Side chains at the interface of an antibody and a DUF2007 protein

A methionine sits on a helix near the end of our target, a DUF2007 domain-containing protein from Flavobacterium. Its side chain is long, flexible and oily, and both chains of our starting antibody Fv reach it. What should a binder place against this residue and its neighbours? Every structure and binding effect we discuss is a model's prediction, not an experimental finding.

The target sequence is: MGMMKVFSGGETLALTLQTKLEEAGVDTIVKNNVQTAKVSGAGAKGLAVEVFINEAYFAKANPVIEAFRMSLG

The starting antibody is: VH: QVQLVQSGAEVKKPGSSVKVSCKASGYTSDYSGISWVRQAPGQGLEYLGIIVPLFNKVNYNEKFKGRVTITADKSTSTAYMELSSLRSEDTAVYYCARLAEGYSGGEMGIDVWGQGTMVTVSS VL: DVVMTQSPLSLPVTLGQPASISCRSSQSLVYYFGVNLLYWFQQRPGQSPRRLIYKASNRDSGVPDRFSGSGSGTDFTLKISRVEAEDVGVYYCMQSIKVPQTFGQGTKLEIK

The predicted pose of the binder on its target:
């Protein structure tokens, strides 16, 4: 079983989703490509903060992910 | 097992406001969002907005932003939709609808609808 | 907004015969894991809509097995293998990949 990406976007939204997933008992990994590029001096254009979960926990995560998607405006 | 029970039909004059209630009964969770959808006579379904308690967020269809207010009272498991500055074209059946709660996570999306509330706007 | 287009808009069917309803979206409804965020609802005359199919192909509990959904991406189909009198009503597809959720125009199924 591997890791799956469940979000790609702005840092605030990524961290919000991470918080709710972890509160629901789903461990996450956040890859902040924007911060990595800024630290290295590379441009951040087109980069995103990505949220990953273990695909084995998708069923537990899905209600949170779908509610999150409905909260985006 | 979950039911959504809405308040009764209303007849309103143009320019007034209406507030429709939607009480959830049976088991619900903090993940359950409540959507509002309307249907004018002989027409299709039109989304108004959604309240999502898990993220403390209300989203509105831009068409209705400024005239629609969606709220909820967690202590009574009741959501509300208020539409102001009513016009004759707002005559419709107004539905609340719940997003699925699933421990399996496979059923998300609207899974149950209220019985509908007819709002008639006439002078 | 994601535009949902149904065809046909009117579907007269002889009892016992199959029926097929098409739904097309203006953009892909595929979410992570290849999940298609497409839903089918039935609205019988004088009643609230009722979900039949979730995530393109999964039948809700209590929905007869003569109903099936298929498709992916932008093209989806609802099929009724043998139409019964109780199937009369309007059928809607809905996307849930973006806010606002949007519906197809509806397909009115009638017995001819």
């Amino acid at each position: 079983m591997g890791m799956m990406k469940v979000f790609s976007g702005g840092e605030t939204l990524a961290l919000t989703l991470q918080t709710k997933l972890e509160e629901a008992g789903v461990d996450t990994i956040v890859k902040n490509n924007v911060q990595t590029a800024k630290v290295s001096g590379a441009g951040a254009k087109g980069l995103a903060v990505e949220v990953f979960i273990n695909e084995a926990y998708f069923a537990k995560a899905n209600p949170v992910i779908e509610a999150f998607r409905m909260s985006l405006g | 097992q979950v039911q959504l029970v809405q308040s009764g039909a209303e007849v309103k004059k143009p320019g007034s406001s209406v507030k429709v209630s939607c009480k959830a009964s049976g088991y619900t969770s903090d993940y359950s969002g409540i959507s509002w959808v309307r249907q004018a006579p002989g027409q299709g379904l039109e989304y108004l907005g959604i309240i999502v308690p898990l993220f403390n967020k209300v989203n509105y269809n831009e068409k209705f932003k400024g005239r629609v207010t969606i709220t909820a009272d967690k202590s009574t498991s009741t959501a509300y939709m208020e539409l102001s500055s009513l016009r004759s074209e707002d005559t419709a059946v107004y539905y609340c609808a719940r997003l699925a709660e699933g421990y399996s996570g496979g059923e998300m999306g609207i899974d149950v609808w209220g019985q509908g509330t007819m709002v008639t706007v006439s002078s | 907004d994601v535009v949902m287009t149904q065809s046909p808009l009117s579907l007269p069917v002889t009892l016992g015969q199959p029926a097929s309803i098409s739904c097309r979206s203006s953009q892909s409804l595929v979410y992570y894991f290849g999940v298609n965020l497409l839903y089918w609802f039935q609205q019988r005359p004088g009643q609230s809509p009722r979900r039949l199919i979730y995530k393109a192909s999964n039948r809700d509990s209590g929905v007869p097995d003569r109903f099936s959904g298929s498709g992916s991406g932008t093209d989806f189909t609802l099929k009724i293998s043998r139409v019964e009198a109780e199937d009369v009503g309007v059928y809607y597809c809905m996307q849930s990949i973006k806010v606002p959720q949007t519906f197809g125009q509806g397909t009115k199924l009638e017995i001819k």

Binder residues are marked heavy or light and numbered sequentially along each chain, without an antibody numbering scheme. Each round alters the best design so far, which we call the template.

Light Lys55, in CDR-L2, forms a salt bridge with target Glu66. Is binding lost with light K55S? No, the prediction is a gain, and this variant becomes the template. The serine makes no lasting contact, but CDR-L1 shifts its hold: light Tyr31 now hydrogen-bonds to target Asn62, while light Tyr32 takes over its bond to the backbone of target Val6 and meets target Met4. The benefit may come from this rearrangement.

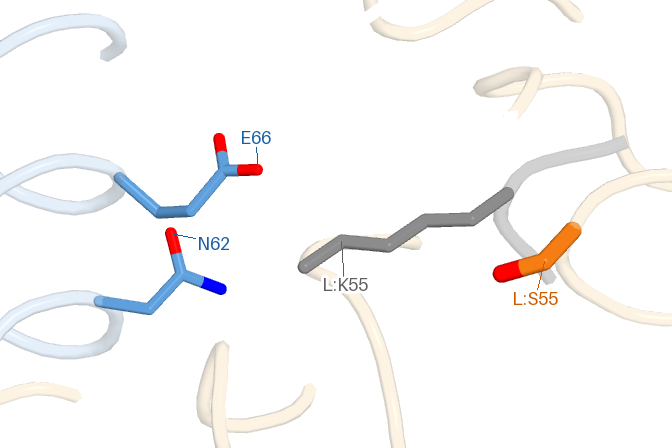
Light K55S is shown with target Asn62 and Glu66, the old side chain in gray, the new one in orange and the target's residues in blue. Each close-up shows one of several predicted models, with close polar atoms joined by dashes; only those that persist from model to model count as bonds in the text.

Now take heavy Y31W, V52L and Y103F together with light Y31L. Heavy Tyr31 rests on target Pro63 and Val64, heavy Val52 on target Ala67 and Met70, and heavy Tyr103 grazes target Ala59 and Asn62. Light Tyr31 hydrogen-bonds to target Asn62 and Glu66 and lies against Arg69. Would you call the combination enhancing, neutral or detrimental? Detrimental, by prediction, so the template stays. Light Leu31 touches target Ile65 and Arg69 but lacks the hydrogen bonds, and heavy Trp31 loses target Val64. Heavy Leu52 adds target Ser71, and heavy Phe103 finds target Lys60. The losses may outweigh the additions, but we cannot blame any single change.

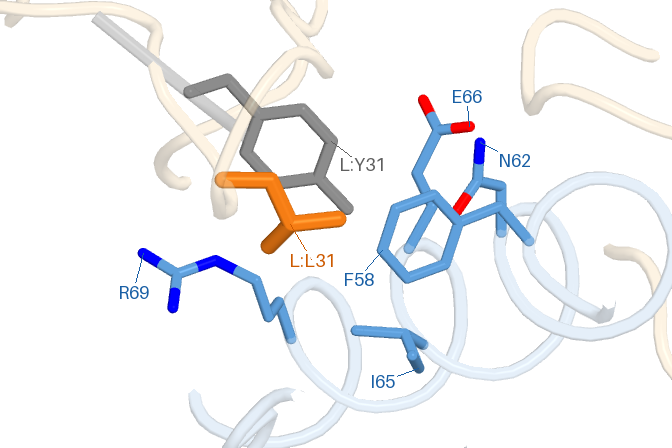
Light Y31L is shown with target Phe58, Asn62, Ile65, Glu66 and Arg69.

Heavy Val52, in CDR-H2, sits against target Ala67 and Met70. True or false: heavy V52Y would favor binding? False; it is predicted to disfavor binding strongly, and we keep valine. The tyrosine reaches target Ser71 as well, but neighbouring heavy Ile50, Leu54 and Phe55 all give up contacts with the helix. The ring probably crowds a spot better suited to a compact side chain.

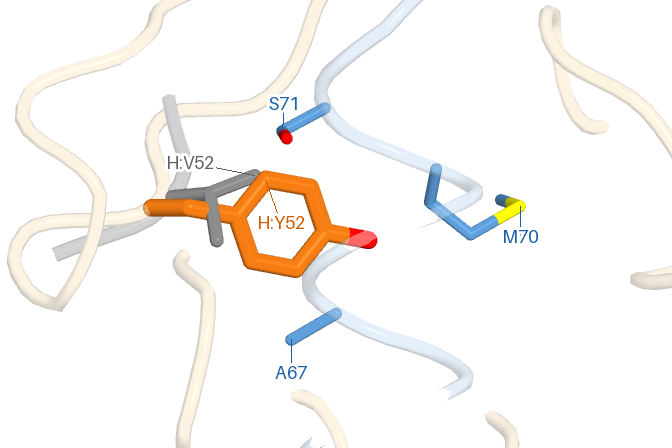
Heavy V52Y is shown with target Ala67, Met70 and Ser71.

Light Tyr32, in CDR-L1, lies across target Met4, Val6 and Phe58 and hydrogen-bonds to the backbone of target Lys5 and Val6. Is the binder improved by light Y32G? It appears not; predicted binding is far worse, and the change is dropped. The complex can no longer be modelled with confidence. Glycine removes the whole side chain and may loosen the loop, and either could be responsible.

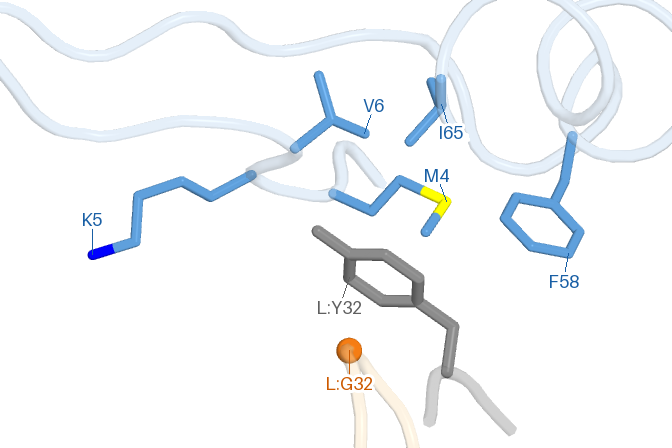
Light Y32G is shown with target Met4, Lys5, Val6, Phe58 and Ile65.

Heavy Asn59, in CDR-H2, hydrogen-bonds to the backbone of target Met70. Does the heavy N59M variant bind more tightly than the template? No, less tightly in the model, so asparagine stays. Methionine touches target Ser71 and Leu72, but the hydrogen bond goes, as does one from the light Ser96 backbone to target Arg69. Exposed backbone at a helix end probably prefers a polar partner.

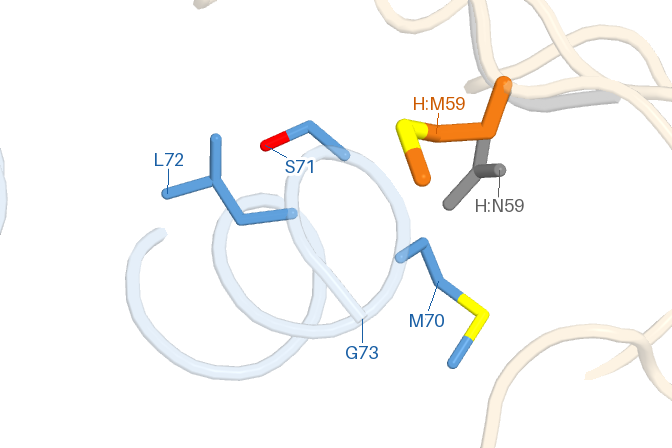
Heavy N59M is shown with target Met70, Ser71, Leu72 and Gly73.

In the same loop, heavy Leu54 covers target Val64 and Ala67. Is binding lost with heavy L54E? Yes, predicted binding declines, and we keep leucine. The new residue makes a salt bridge and a backbone hydrogen bond with target Lys20, yet it leaves the nonpolar patch and approaches the like charge of target Glu23. Those costs seem to exceed what the salt bridge repays.

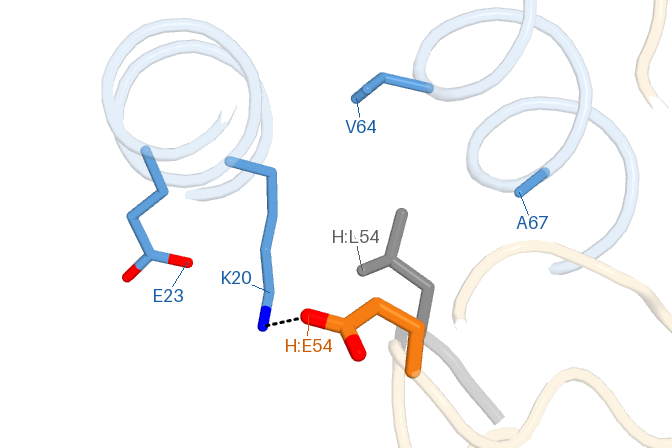
Heavy L54E is shown with target Lys20, Glu23, Val64 and Ala67.

Return to light Tyr32, spread over target Met4, Val6 and Phe58. How would you classify light Y32A: enhancing, neutral or detrimental? Strongly detrimental to computed affinity, so the template stands. Alanine retains only target Phe58. Since it lacks glycine's unusual flexibility and still fares badly, the missing side chain is the likelier explanation for both rounds.

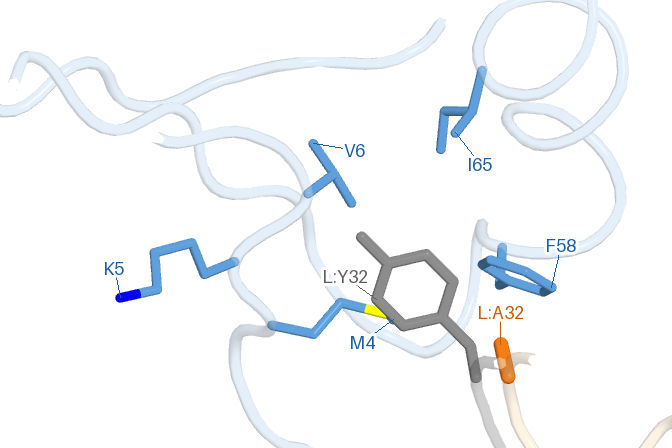
Light Y32A is shown with target Met4, Val6 and Phe58.

Light Y32W puts a different ring in place of that tyrosine, with its nonpolar contacts and its bonds to the target strand. True or false: this would favor binding? False; predicted binding is about the same, and tyrosine stays. Tryptophan covers target Met4, Val6 and Phe58 without the backbone hydrogen bonds. That suggests broad aromatic coverage is the main requirement here.

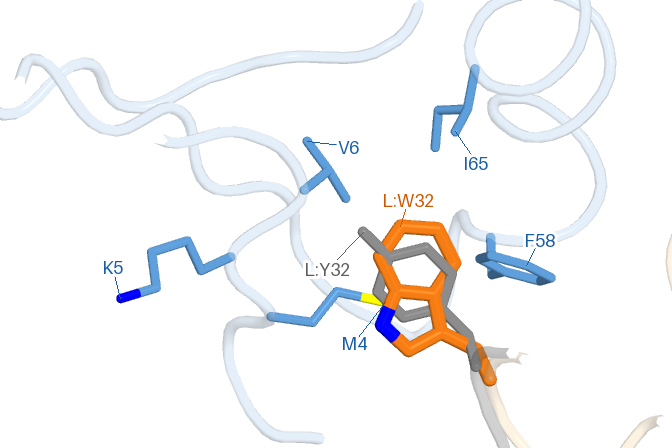
Light Y32W is shown with target Met4, Lys5, Val6 and Phe58.

Heavy Phe55, in CDR-H2, nestles between target helices, touching Thr16 and Lys20 on one side and Ala67, Phe68 and Ser71 on the other. Does heavy F55E improve the binder? It appears not; modelled binding worsens greatly, and phenylalanine is retained. No reliable arrangement emerges, so we cannot say whether glutamate reaches target Lys20. Most likely, a charge is a poor substitute for a ring in this largely nonpolar groove.

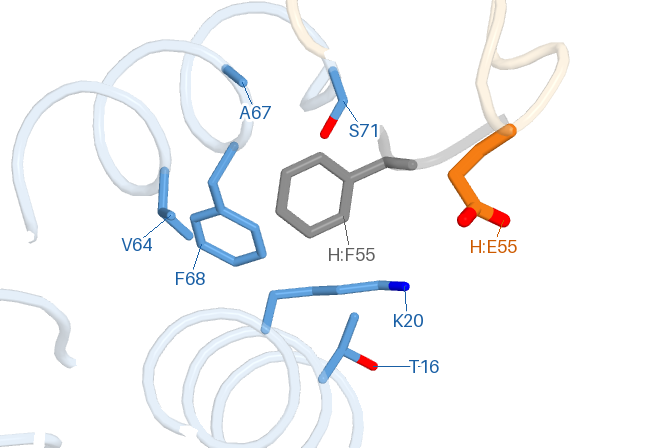
Heavy F55E, laid onto the template's pose, is shown with target Thr16, Lys20, Ala67, Phe68 and Ser71.

Heavy Tyr31, in CDR-H1, leans on target Pro63 and Val64. Does the heavy Y31V variant bind more tightly than the template? No, about as tightly by prediction, and it is not carried forward. Valine keeps target Pro63 and loses Val64, while heavy Val52 picks up target Ser71. The ring appears dispensable in this setting.

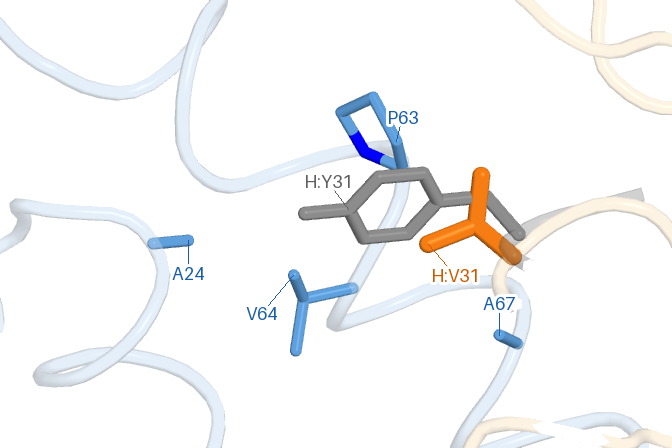
Heavy Y31V is shown with target Ala24, Pro63, Val64 and Ala67.

Heavy Glu101, in CDR-H3, has no consistent partner on the target. Is binding lost with heavy E101F? No, it is predicted to strengthen, and this becomes the template. Phenylalanine lies along target Pro63, Glu66, Ala67 and Met70, and the heavy Gly102 backbone gains a hydrogen bond to target Glu66, though light Ser96 loses its bond to target Arg69. The ring probably helps by covering an underused face of the helix. Removing a negative charge near target Glu66 may help too.

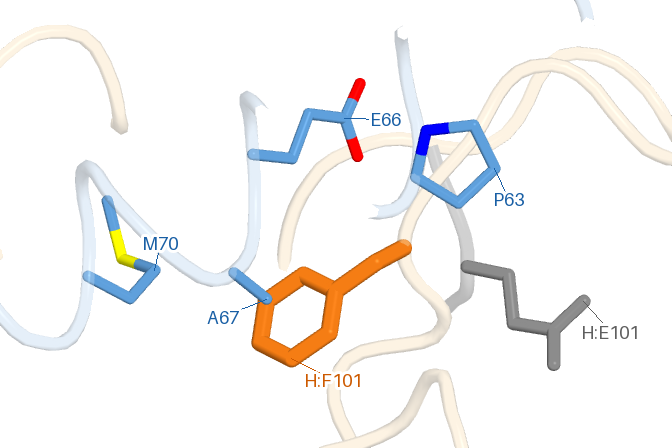
Heavy E101F is shown with target Pro63, Glu66, Ala67 and Met70.

In this template, heavy Tyr31 still meets target Pro63 and Val64. Is heavy Y31L enhancing, neutral or detrimental? Detrimental, says the prediction, so tyrosine remains. Leucine finds no stable contact, heavy Phe101 slips off target Glu66 and Ala67, and heavy Leu54 also leaves target Ala67. The disturbance seems to spread to neighbouring loops. The contacts do not explain why valine was tolerated and leucine is not, and the templates differ.

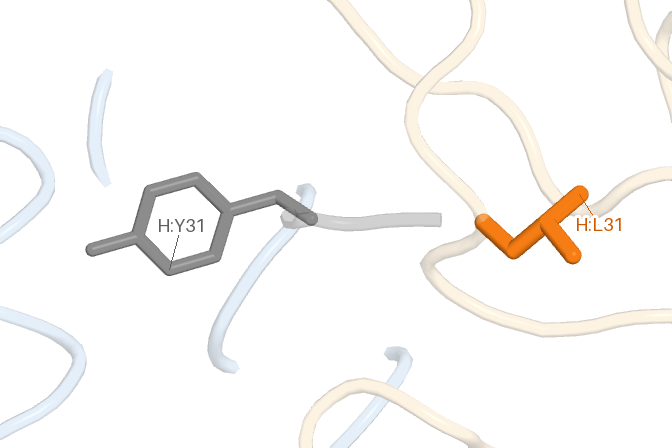
Heavy Y31L is shown with the old binder laid onto the new pose.

Consider heavy V52I, F55L, K57E and F101N together. Heavy Val52 touches target Ala67, Met70 and Ser71, heavy Phe55 fills the groove beside target Phe68, heavy Lys57 meets target Ser71, and heavy Phe101 runs from target Pro63 to Met70. True or false: this set would favor binding? False; it is expected to disfavor binding severely, and none of it is kept. The model cannot place the antibody with any certainty. Losing both aromatic rings is a plausible cause, but the round does not separate the changes.

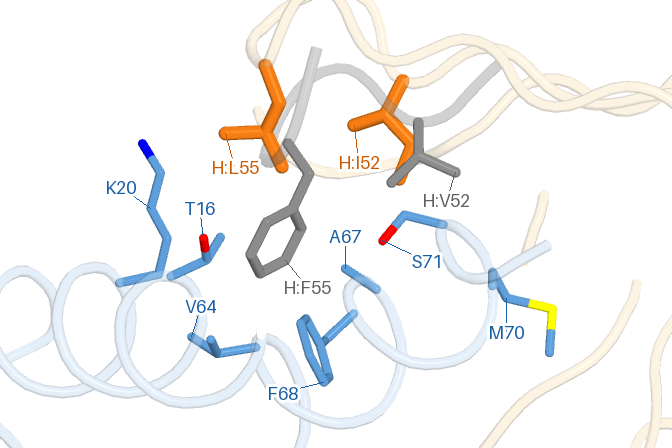
Heavy F55L and V52I, laid onto the template's pose, are shown with target Thr16, Lys20, Ala67, Phe68, Met70 and Ser71.

Heavy Met108, in CDR-H3, rests against target Glu66. Is the binder improved by heavy M108S? It appears not; predicted binding hardly moves, and methionine stays. Serine keeps that contact and adds a hydrogen bond to it, while the heavy Gly102 backbone loses its own bond to the same glutamate. The exchange may simply balance out.

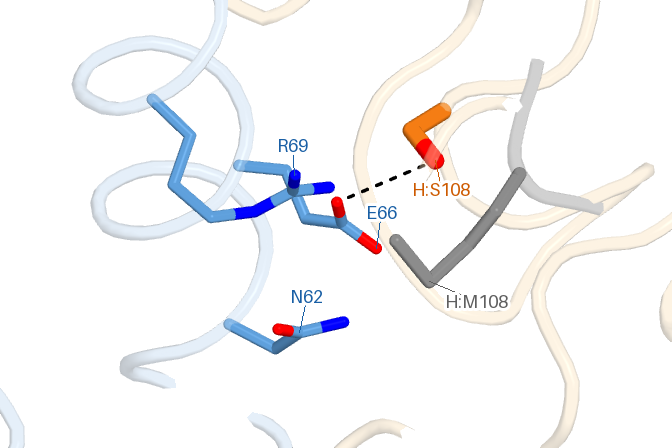
Heavy M108S is shown with target Asn62, Glu66 and Arg69.

Light Tyr32 still covers target Met4, Val6 and Phe58 and bonds to the target Val6 backbone. Does the light Y32D variant bind more tightly than the template? No, it is computed to bind less tightly, and we set it aside. Aspartate leaves that patch for a salt bridge with target Arg69, which loses its bond to the light Ile97 backbone. As at heavy position 54, a new charge pair apparently fails to replace nonpolar coverage.

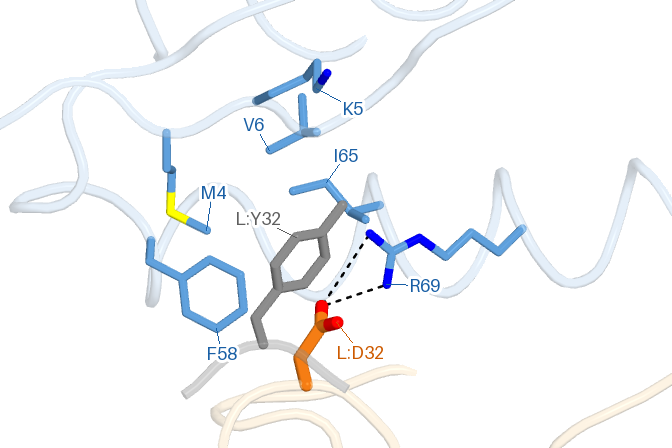
Light Y32D is shown with target Met4, Val6, Phe58 and Arg69.

Now combine heavy L99F with light Y31R, S55K and Q101I. Heavy Leu99 and light Gln101, in the CDR3 loops, both touch target Met70. Light Tyr31 hydrogen-bonds to target Asn62 and lies against Arg69, and light Ser55 has no regular partner. Is binding lost with this set? No, predicted binding improves, and all four changes enter the template. Heavy Phe99 and light Ile101 both meet target Met70, while heavy Ile50, Val52 and Asn59 release it. Light Arg31 forms a salt bridge with target Glu66 despite lying against the like-charged Arg69, and the restored light Lys55 does not regain its old bridge. A more hydrophobic enclosure for the methionine and the new charge pair could each contribute, but neither is isolated.

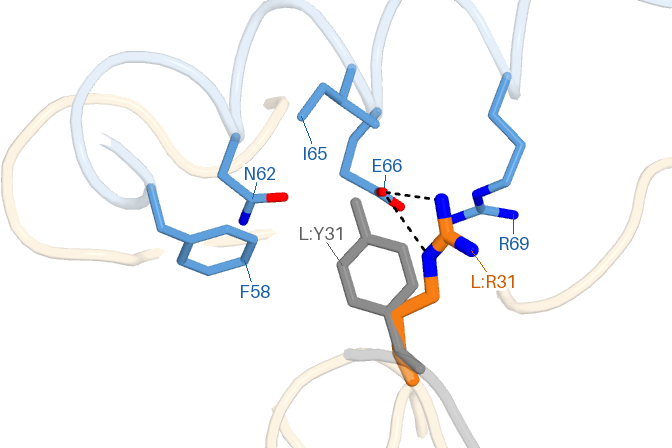
Light Y31R is shown with target Phe58, Asn62, Ile65, Glu66 and Arg69.

Heavy Tyr103, in CDR-H3, only brushes target Pro63. Would you class heavy Y103N as enhancing, neutral or detrimental? Neutral in the prediction, so the template is unchanged. Asparagine makes the same glancing contact, which suggests that this position contributes little.

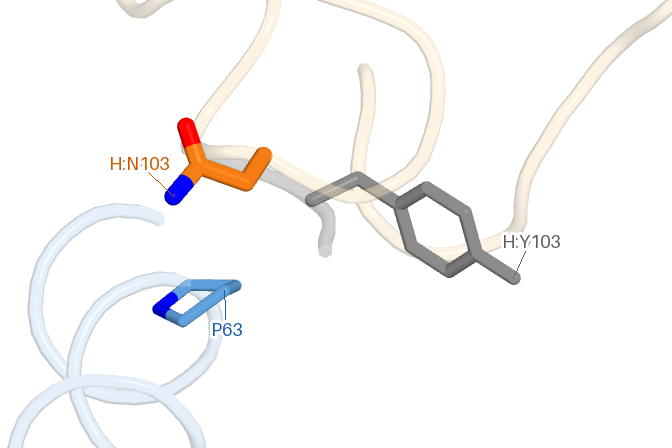
Heavy Y103N is shown with target Pro63.

The best design overall carries heavy L99F and E101F with light Y31R and Q101I, light position 55 having returned to lysine. It is predicted to bind far better than the start, and its interface is modelled with confidence.

Its sequence is: VH: QVQLVQSGAEVKKPGSSVKVSCKASGYTSDYSGISWVRQAPGQGLEYLGIIVPLFNKVNYNEKFKGRVTITADKSTSTAYMELSSLRSEDTAVYYCARFAFGYSGGEMGIDVWGQGTMVTVSS VL: DVVMTQSPLSLPVTLGQPASISCRSSQSLVRYFGVNLLYWFQQRPGQSPRRLIYKASNRDSGVPDRFSGSGSGTDFTLKISRVEAEDVGVYYCMQSIKVPITFGQGTKLEIK

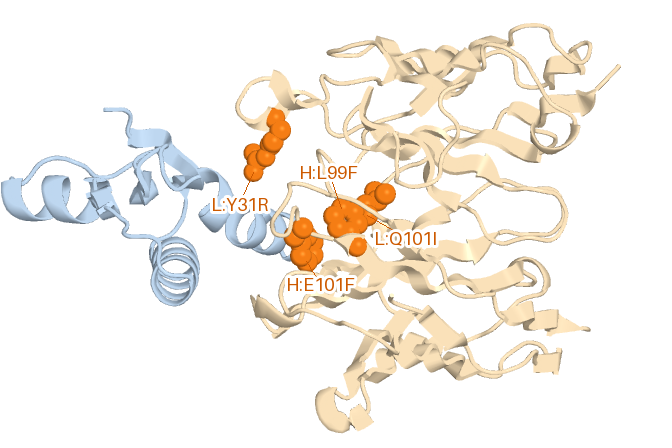
The whole final complex is shown with the target in pale blue, the binder in pale orange and the side chains that differ from the start as orange spheres.

So what does this target want? The predictions favor aromatic rings on its nonpolar surfaces: phenylalanine at heavy 55 between the helices, phenylalanine at heavy 101 along the face from target Pro63 to Met70, and tyrosine or tryptophan at light 32 over target Met4, Val6 and Phe58. In support, they favor compact valine at heavy 52, nonpolar leucine at heavy 54, and asparagine at heavy 59 to bond with the target backbone. Hydrophobic residues at heavy 99 and light 101 around target Met70, with arginine at light 31 facing target Glu66, are favored as part of a group. Heavy 103 and 108 accept the smaller polar residues tried, while heavy 31 is less predictable and is safely left as tyrosine.

And what should we avoid? The predictions argue against crowding heavy 52 with a ring, stripping the ring from light 32, and putting an acid at heavy 54, heavy 55 or light 32, even with a target lysine or arginine close by.